Antibody substitutions against cold shock protein CspA

The surface covered by this antibody Fv lies on cold shock protein CspA from Alphaproteobacteria. It comprises exposed aromatic side chains on the protein's strands, flanked by polar and charged residues in and around its loops. None of these binders was made or tested, and all structures and binding effects are predictions.

Target sequence: MANGTVKWFNSTKGYGFIAVEGRSNDVFVHISAVERSGLTGLSDGQAVTFEIQSGRDGRDSAVDLQLA

Starting design: VH: QVQLVQSGAEVKKPGASVKVSCKASGYTFTDDYIHWVRQAPGQGLEWMGWINPDNGDTNYAQKVQGRVTMTADTSTSTAYMDLRSLRSDDTAVYYCARRLNSGTGNVWGQGTTVTVSS VL: DIVMTQTPLSLSVTPGQPASISCKSSQSLLEDFLYIFRYWYLQKPGQPPQLLIYELSKRASGVPDRFSGSGSGTDFTLKISRVEAEDVGIYYCMQSTEMGITFGQGTKVEIK

Numbering is sequential along each chain, not by an antibody scheme. At the start, the first light-chain loop covered target Y15, F28 and H30, the heavy chain reached target S24 and N25, and both chains met the target stretch from S54 to D60. Each trial modified the working design, meaning the best so far, and was compared with it.

Trial 1 changed light-chain F to S at position 33 and F to R at position 37. Predicted affinity was reduced, so the starting design stayed. Light-chain F33 had rested against target Y15, F28 and H30, and light-chain F37 against target F28 and R59. The variant could not be placed reliably. Polar side chains probably covered the aromatic patch poorly, though neither substitution was isolated.

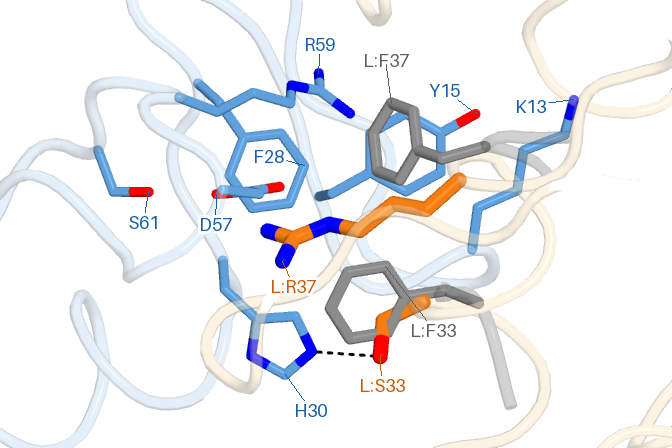
Light-chain F to S at position 33 and F to R at position 37, with old side chains gray, new ones orange and target residues, including Y15, F28, H30 and R59, blue. These views use one predicted model apiece and draw its polar contacts as dashes; only those that persist from model to model count as bonds in the text.

Trial 2 changed light-chain L to K at position 34 and E to D at position 98. This variant was a stronger predicted binder and became the working design. Light-chain K34 grazed target H30, where leucine had made no steady contact, while light-chain D98 still brushed target R56 and D57 but no longer G55. Nearby, light-chain F33 lost its packing, light-chain Y35 met target F28 and R59, and light-chain F37 reached target Y15. This rearrangement may have mattered more than either new side chain's own contacts.

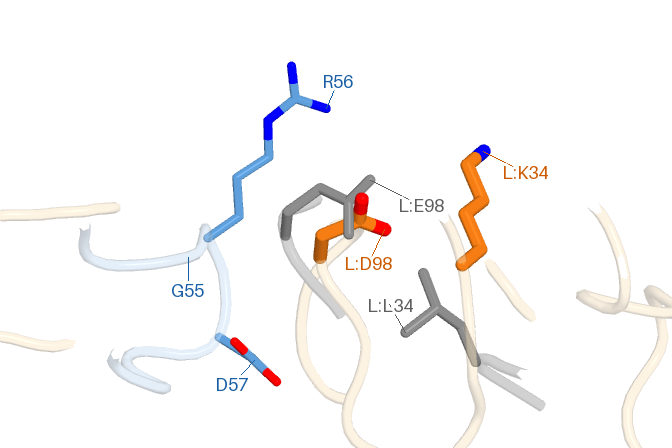
Light-chain L to K at position 34 and E to D at position 98, with target G55, R56 and D57.

Trial 3 changed light-chain S to D at position 96, in the third loop. Modelled binding improved, and the substitution was kept. Serine had hydrogen-bonded to target D57. Aspartate lay against that same acid, normally an unfavorable pairing, but also formed a salt bridge with target R59. The attraction apparently outweighed the repulsion.

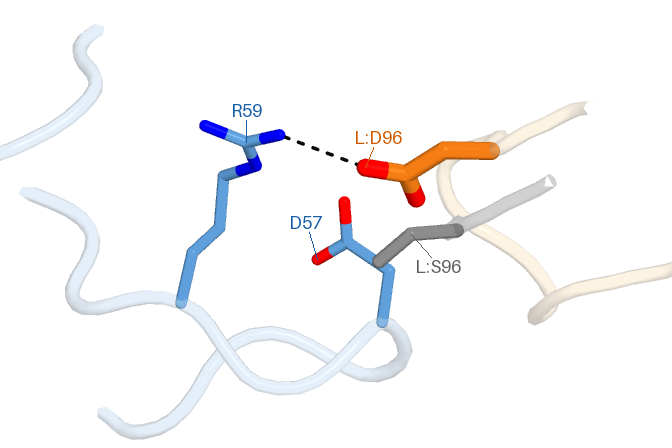
Light-chain S to D at position 96, with target D57 and R59.

Trial 4 changed light-chain I to T at position 36, in the first loop. Predicted affinity fell, and isoleucine stayed. It had just reached target Y15, whereas threonine made no lasting contact, and light-chain K34 also came away from target H30. A smaller, more polar residue seemed less able to cover the aromatic patch.

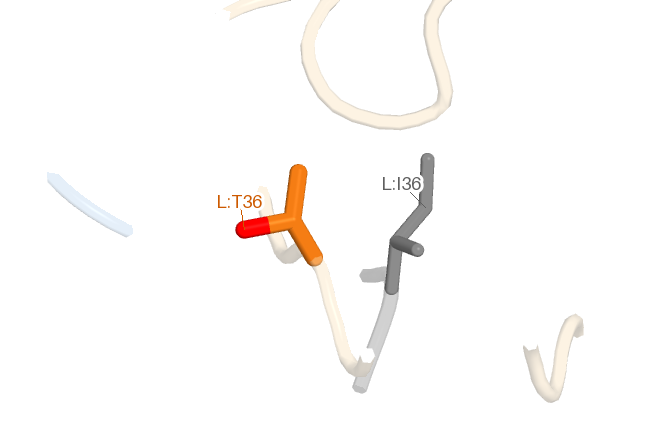
Light-chain I to T at position 36, with no target residue close enough to draw.

Trial 5 changed heavy-chain H to K at position 35, with light-chain K to D at position 34 and D to Y at position 96. The variant was a far weaker predicted binder and was dropped. Heavy-chain H35 had skimmed target D57 and G58, light-chain K34 had met target H30, and light-chain D96 had paired with target R59. Removing that salt bridge was a plausible cost, but the substitutions came together and gave no dependable structure.

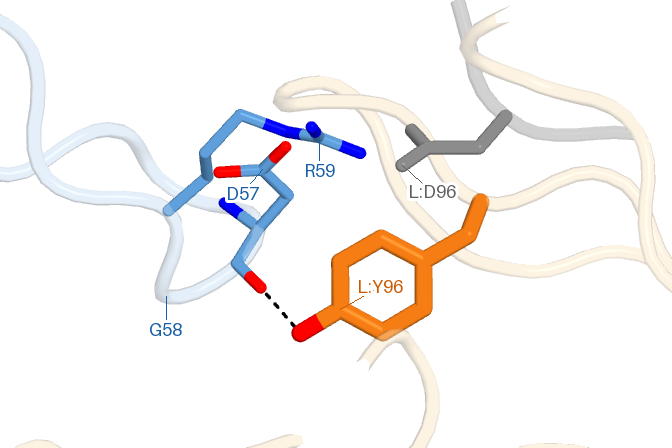
Light-chain D to Y at position 96, with target D57, G58 and R59.

Trial 6 changed light-chain D to Q at position 98, in the third loop. Computed binding deteriorated, so aspartate remained. Glutamine's backbone hydrogen-bonded to target R56, which aspartate had only brushed. However, heavy-chain S102 lost its hydrogen bond to target N25, and light-chain Y35 traded target D57 for H30. Losses elsewhere may have outweighed the local gain.

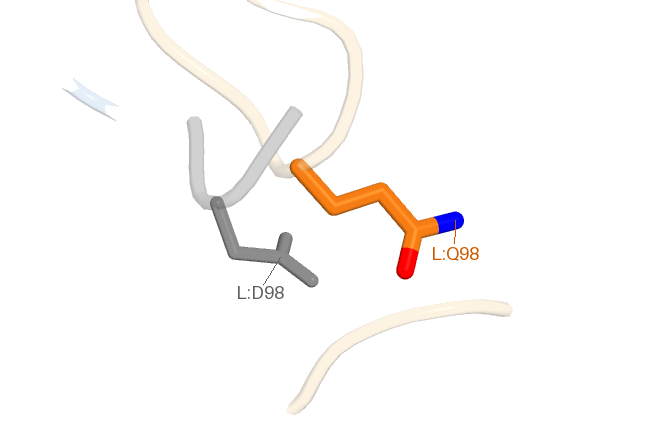
Light-chain D to Q at position 98, with no target residue near enough to show.

Trial 7 changed light-chain F to Y at position 37. Predicted affinity was greatly reduced, and phenylalanine stayed. Its ring had nestled among target Y15, F17, F28 and R59, while the variant had no trustworthy placement. Tyrosine adds only a hydroxyl, but a buried hydroxyl needs room and a hydrogen-bond partner, and this site may have lacked one or both.

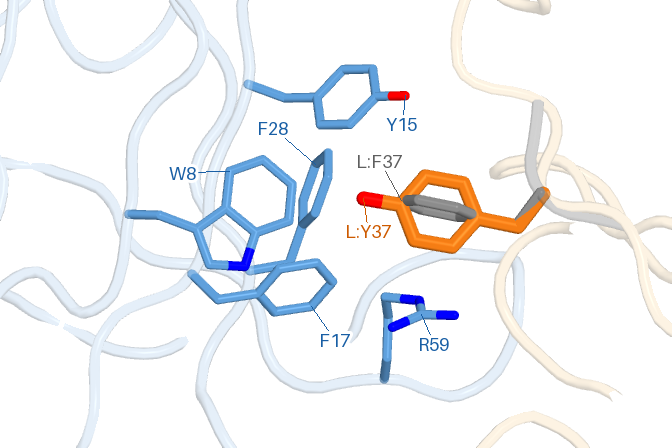
Light-chain F to Y at position 37, laid onto the earlier design's pose, with target W8, Y15, F17, F28 and R59.

Trial 8 changed heavy-chain D to F at position 57 and R to S at position 99, in the second and third loops. The variant was a much weaker modelled binder and was set aside. Heavy-chain D57 had hydrogen-bonded to target S54, and heavy-chain R99 to target S24. Disturbing both polar contacts may have been costly, but the new complex was too uncertain to interpret.

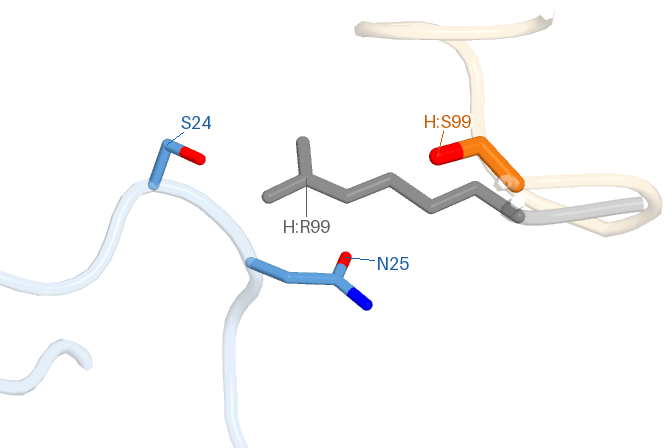
Heavy-chain R to S at position 99, laid onto the earlier design's pose, with target S24 and N25.

Trial 9 changed heavy-chain Y to K at position 33 and T to S at position 104, with light-chain I to W at position 36. Predicted binding improved, and all three were carried forward. Heavy-chain K33, in the first loop, kept tyrosine's hydrogen bond to target S54, bonded to the backbone of target G58, and replaced a hydrogen bond to target D60 with a salt bridge. Light-chain W36 spread its larger ring across target K13 and Y15, while heavy-chain position 104 lost a faint contact with target S24. Charge pairing and fuller packing could both have helped.

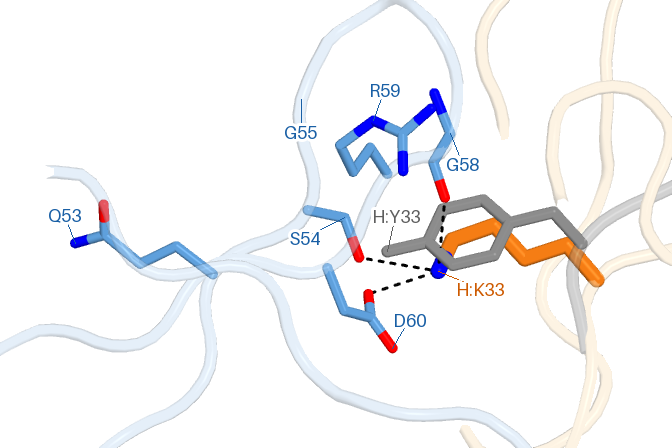
Heavy-chain Y to K at position 33, with target residues including S54, G58, R59 and D60.

Trial 10 changed light-chain D to K at position 96 and I to D at position 101. Expected affinity dropped sharply, and neither was kept. No reliable arrangement emerged, but the earlier contacts suggested repulsion. Lysine replaced the acidic partner of target R59, and aspartate replaced a nonpolar side chain lying against target D57.

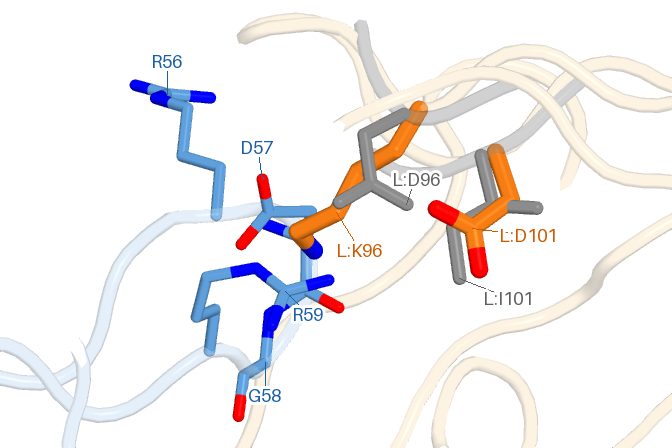
Light-chain D to K at position 96 and I to D at position 101, laid onto the earlier design's pose, with target R56, D57, G58 and R59.

Trial 11 changed heavy-chain R to W at position 99. The variant was a stronger predicted binder and became the working design. Tryptophan gave up arginine's hydrogen bond to target S24 and only grazed target N25, so its own contacts did not explain the result. The benefit may have been indirect: heavy-chain D31 gained a salt bridge with target R23 and heavy-chain L100 settled against target S24, although heavy-chain N59 and N101 lost some hydrogen bonding.

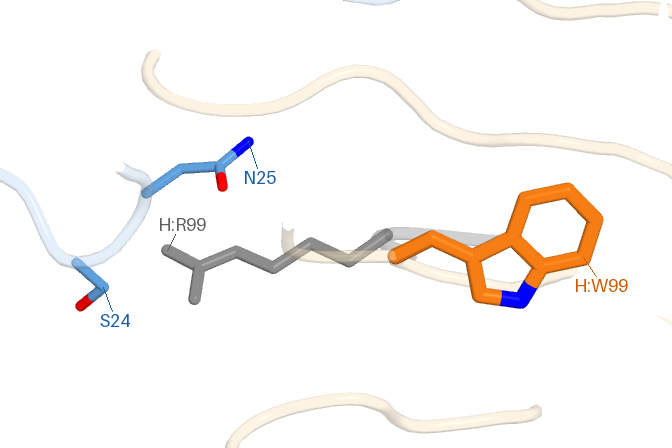
Heavy-chain R to W at position 99, with target S24 and N25.

Trial 12 changed heavy-chain D to W at position 31 and K to Q at position 33. Modelled binding deteriorated greatly, and the pair was discarded. Tryptophan lay against target G22 instead of pairing with target R23, and glutamine held the backbone of target G58 but lost target S54 and D60. Removing the salt bridges from this loop probably accounted for much of the decline.

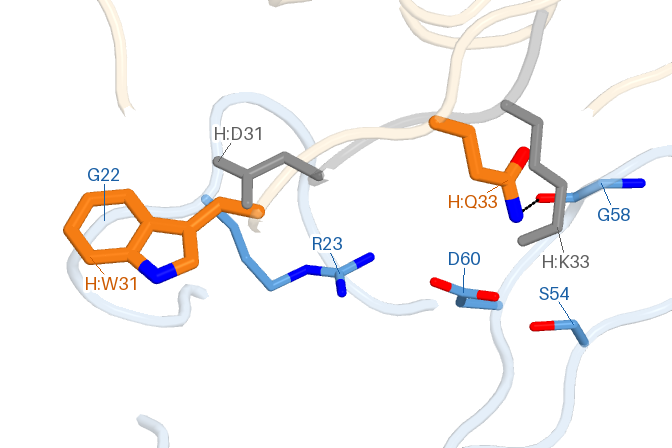
Heavy-chain D to W at position 31 and K to Q at position 33, with target G22, R23, S54, G58 and D60.

Trial 13 changed light-chain D to T at position 96. Predicted affinity was reduced, so aspartate stayed. Threonine removed the like-charge pairing with target D57 but offered target R59 only a neutral hydrogen bond, and light-chain F33 left the aromatic patch. As in trial 3, the salt bridge appeared worth the nearby repulsion.

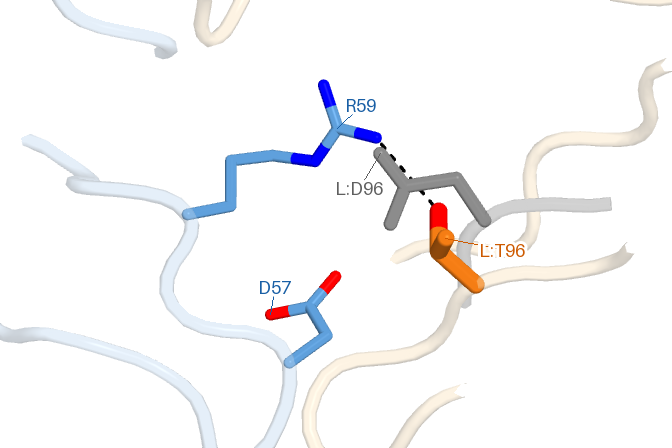
Light-chain D to T at position 96, with target D57 and R59.

Trial 14 changed heavy-chain L to S at position 100 and light-chain G to H at position 100, each in its chain's third loop. The variant was a far weaker computed binder and was not adopted. Leucine had covered target S24 and N25, and glycine had sat at the edge of target R56 and D57. Lost packing or crowding by histidine could have been responsible, but there was no credible model to distinguish them.

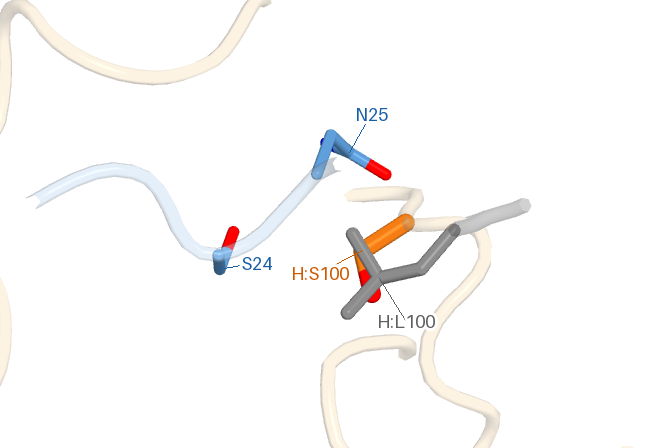
Heavy-chain L to S at position 100, with target S24 and N25.

Trial 15 changed heavy-chain L to T at position 100. Predicted binding deteriorated, and leucine was retained. Threonine still met target N25 but no longer S24, and neighboring heavy-chain N101 came away from target F17. Leucine's longer nonpolar side chain probably fitted this target loop better.

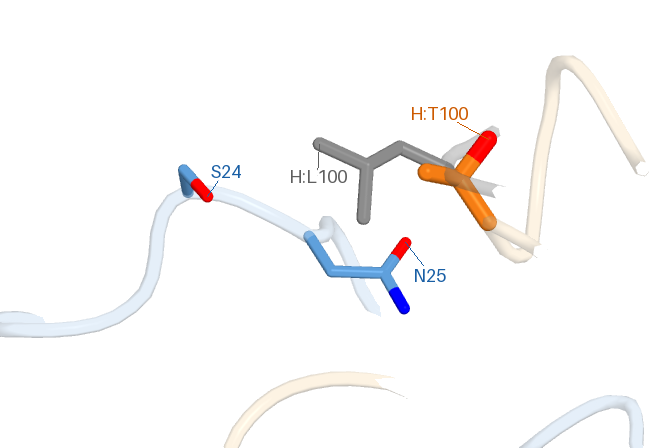
Heavy-chain L to T at position 100, with target S24 and N25.

Trial 16 changed heavy-chain K to T at position 33. Computed affinity fell, and lysine remained. Threonine kept the contacts with target G58 but lost the hydrogen bond to target S54 and the salt bridge with target D60. Made alone, this substitution supported the inference from trials 9 and 12 that lysine's reach and charge mattered.

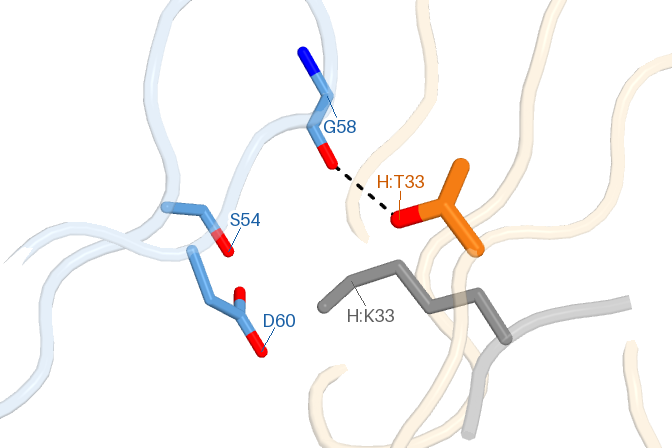
Heavy-chain K to T at position 33, with target S54, G58 and D60.

The best design overall came from trial 11. It carried heavy-chain K33, W99 and S104 with light-chain K34, W36, D96 and D98. It was predicted to bind far better than the start, and its interface was modelled with confidence.

Final design: VH: QVQLVQSGAEVKKPGASVKVSCKASGYTFTDDKIHWVRQAPGQGLEWMGWINPDNGDTNYAQKVQGRVTMTADTSTSTAYMDLRSLRSDDTAVYYCARWLNSGSGNVWGQGTTVTVSS VL: DIVMTQTPLSLSVTPGQPASISCKSSQSLLEDFKYWFRYWYLQKPGQPPQLLIYELSKRASGVPDRFSGSGSGTDFTLKISRVEAEDVGIYYCMQDTDMGITFGQGTKVEIK

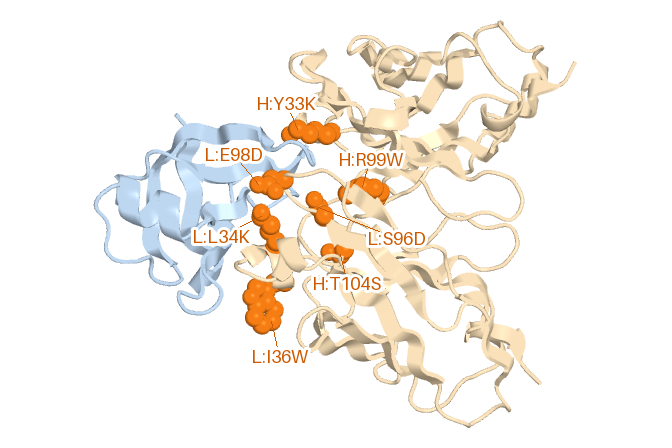
The final complex, with the target pale blue, the binder pale orange and side chains that differ from the start as orange spheres.

The predictions favor aromatic cover for the target's aromatic patch: light-chain F37 among target Y15, F17, F28 and R59, light-chain F33 over target Y15, F28 and H30, and light-chain W36, tried only in combination, beside target K13 and Y15. Around that patch they favor complementary charges, with light-chain D96 facing target R59, heavy-chain K33 facing target D60 and heavy-chain D31 facing target R23. Near target S24 and N25 they prefer leucine at heavy-chain position 100 and tryptophan at 99, the latter perhaps for an indirect effect. Heavy-chain W50 and N101 also line the modelled interface but were never varied.

The predictions argue against removing or reversing those charges, placing a small polar residue at light-chain position 36 or heavy-chain position 100, and adding even a hydroxyl to light-chain F37.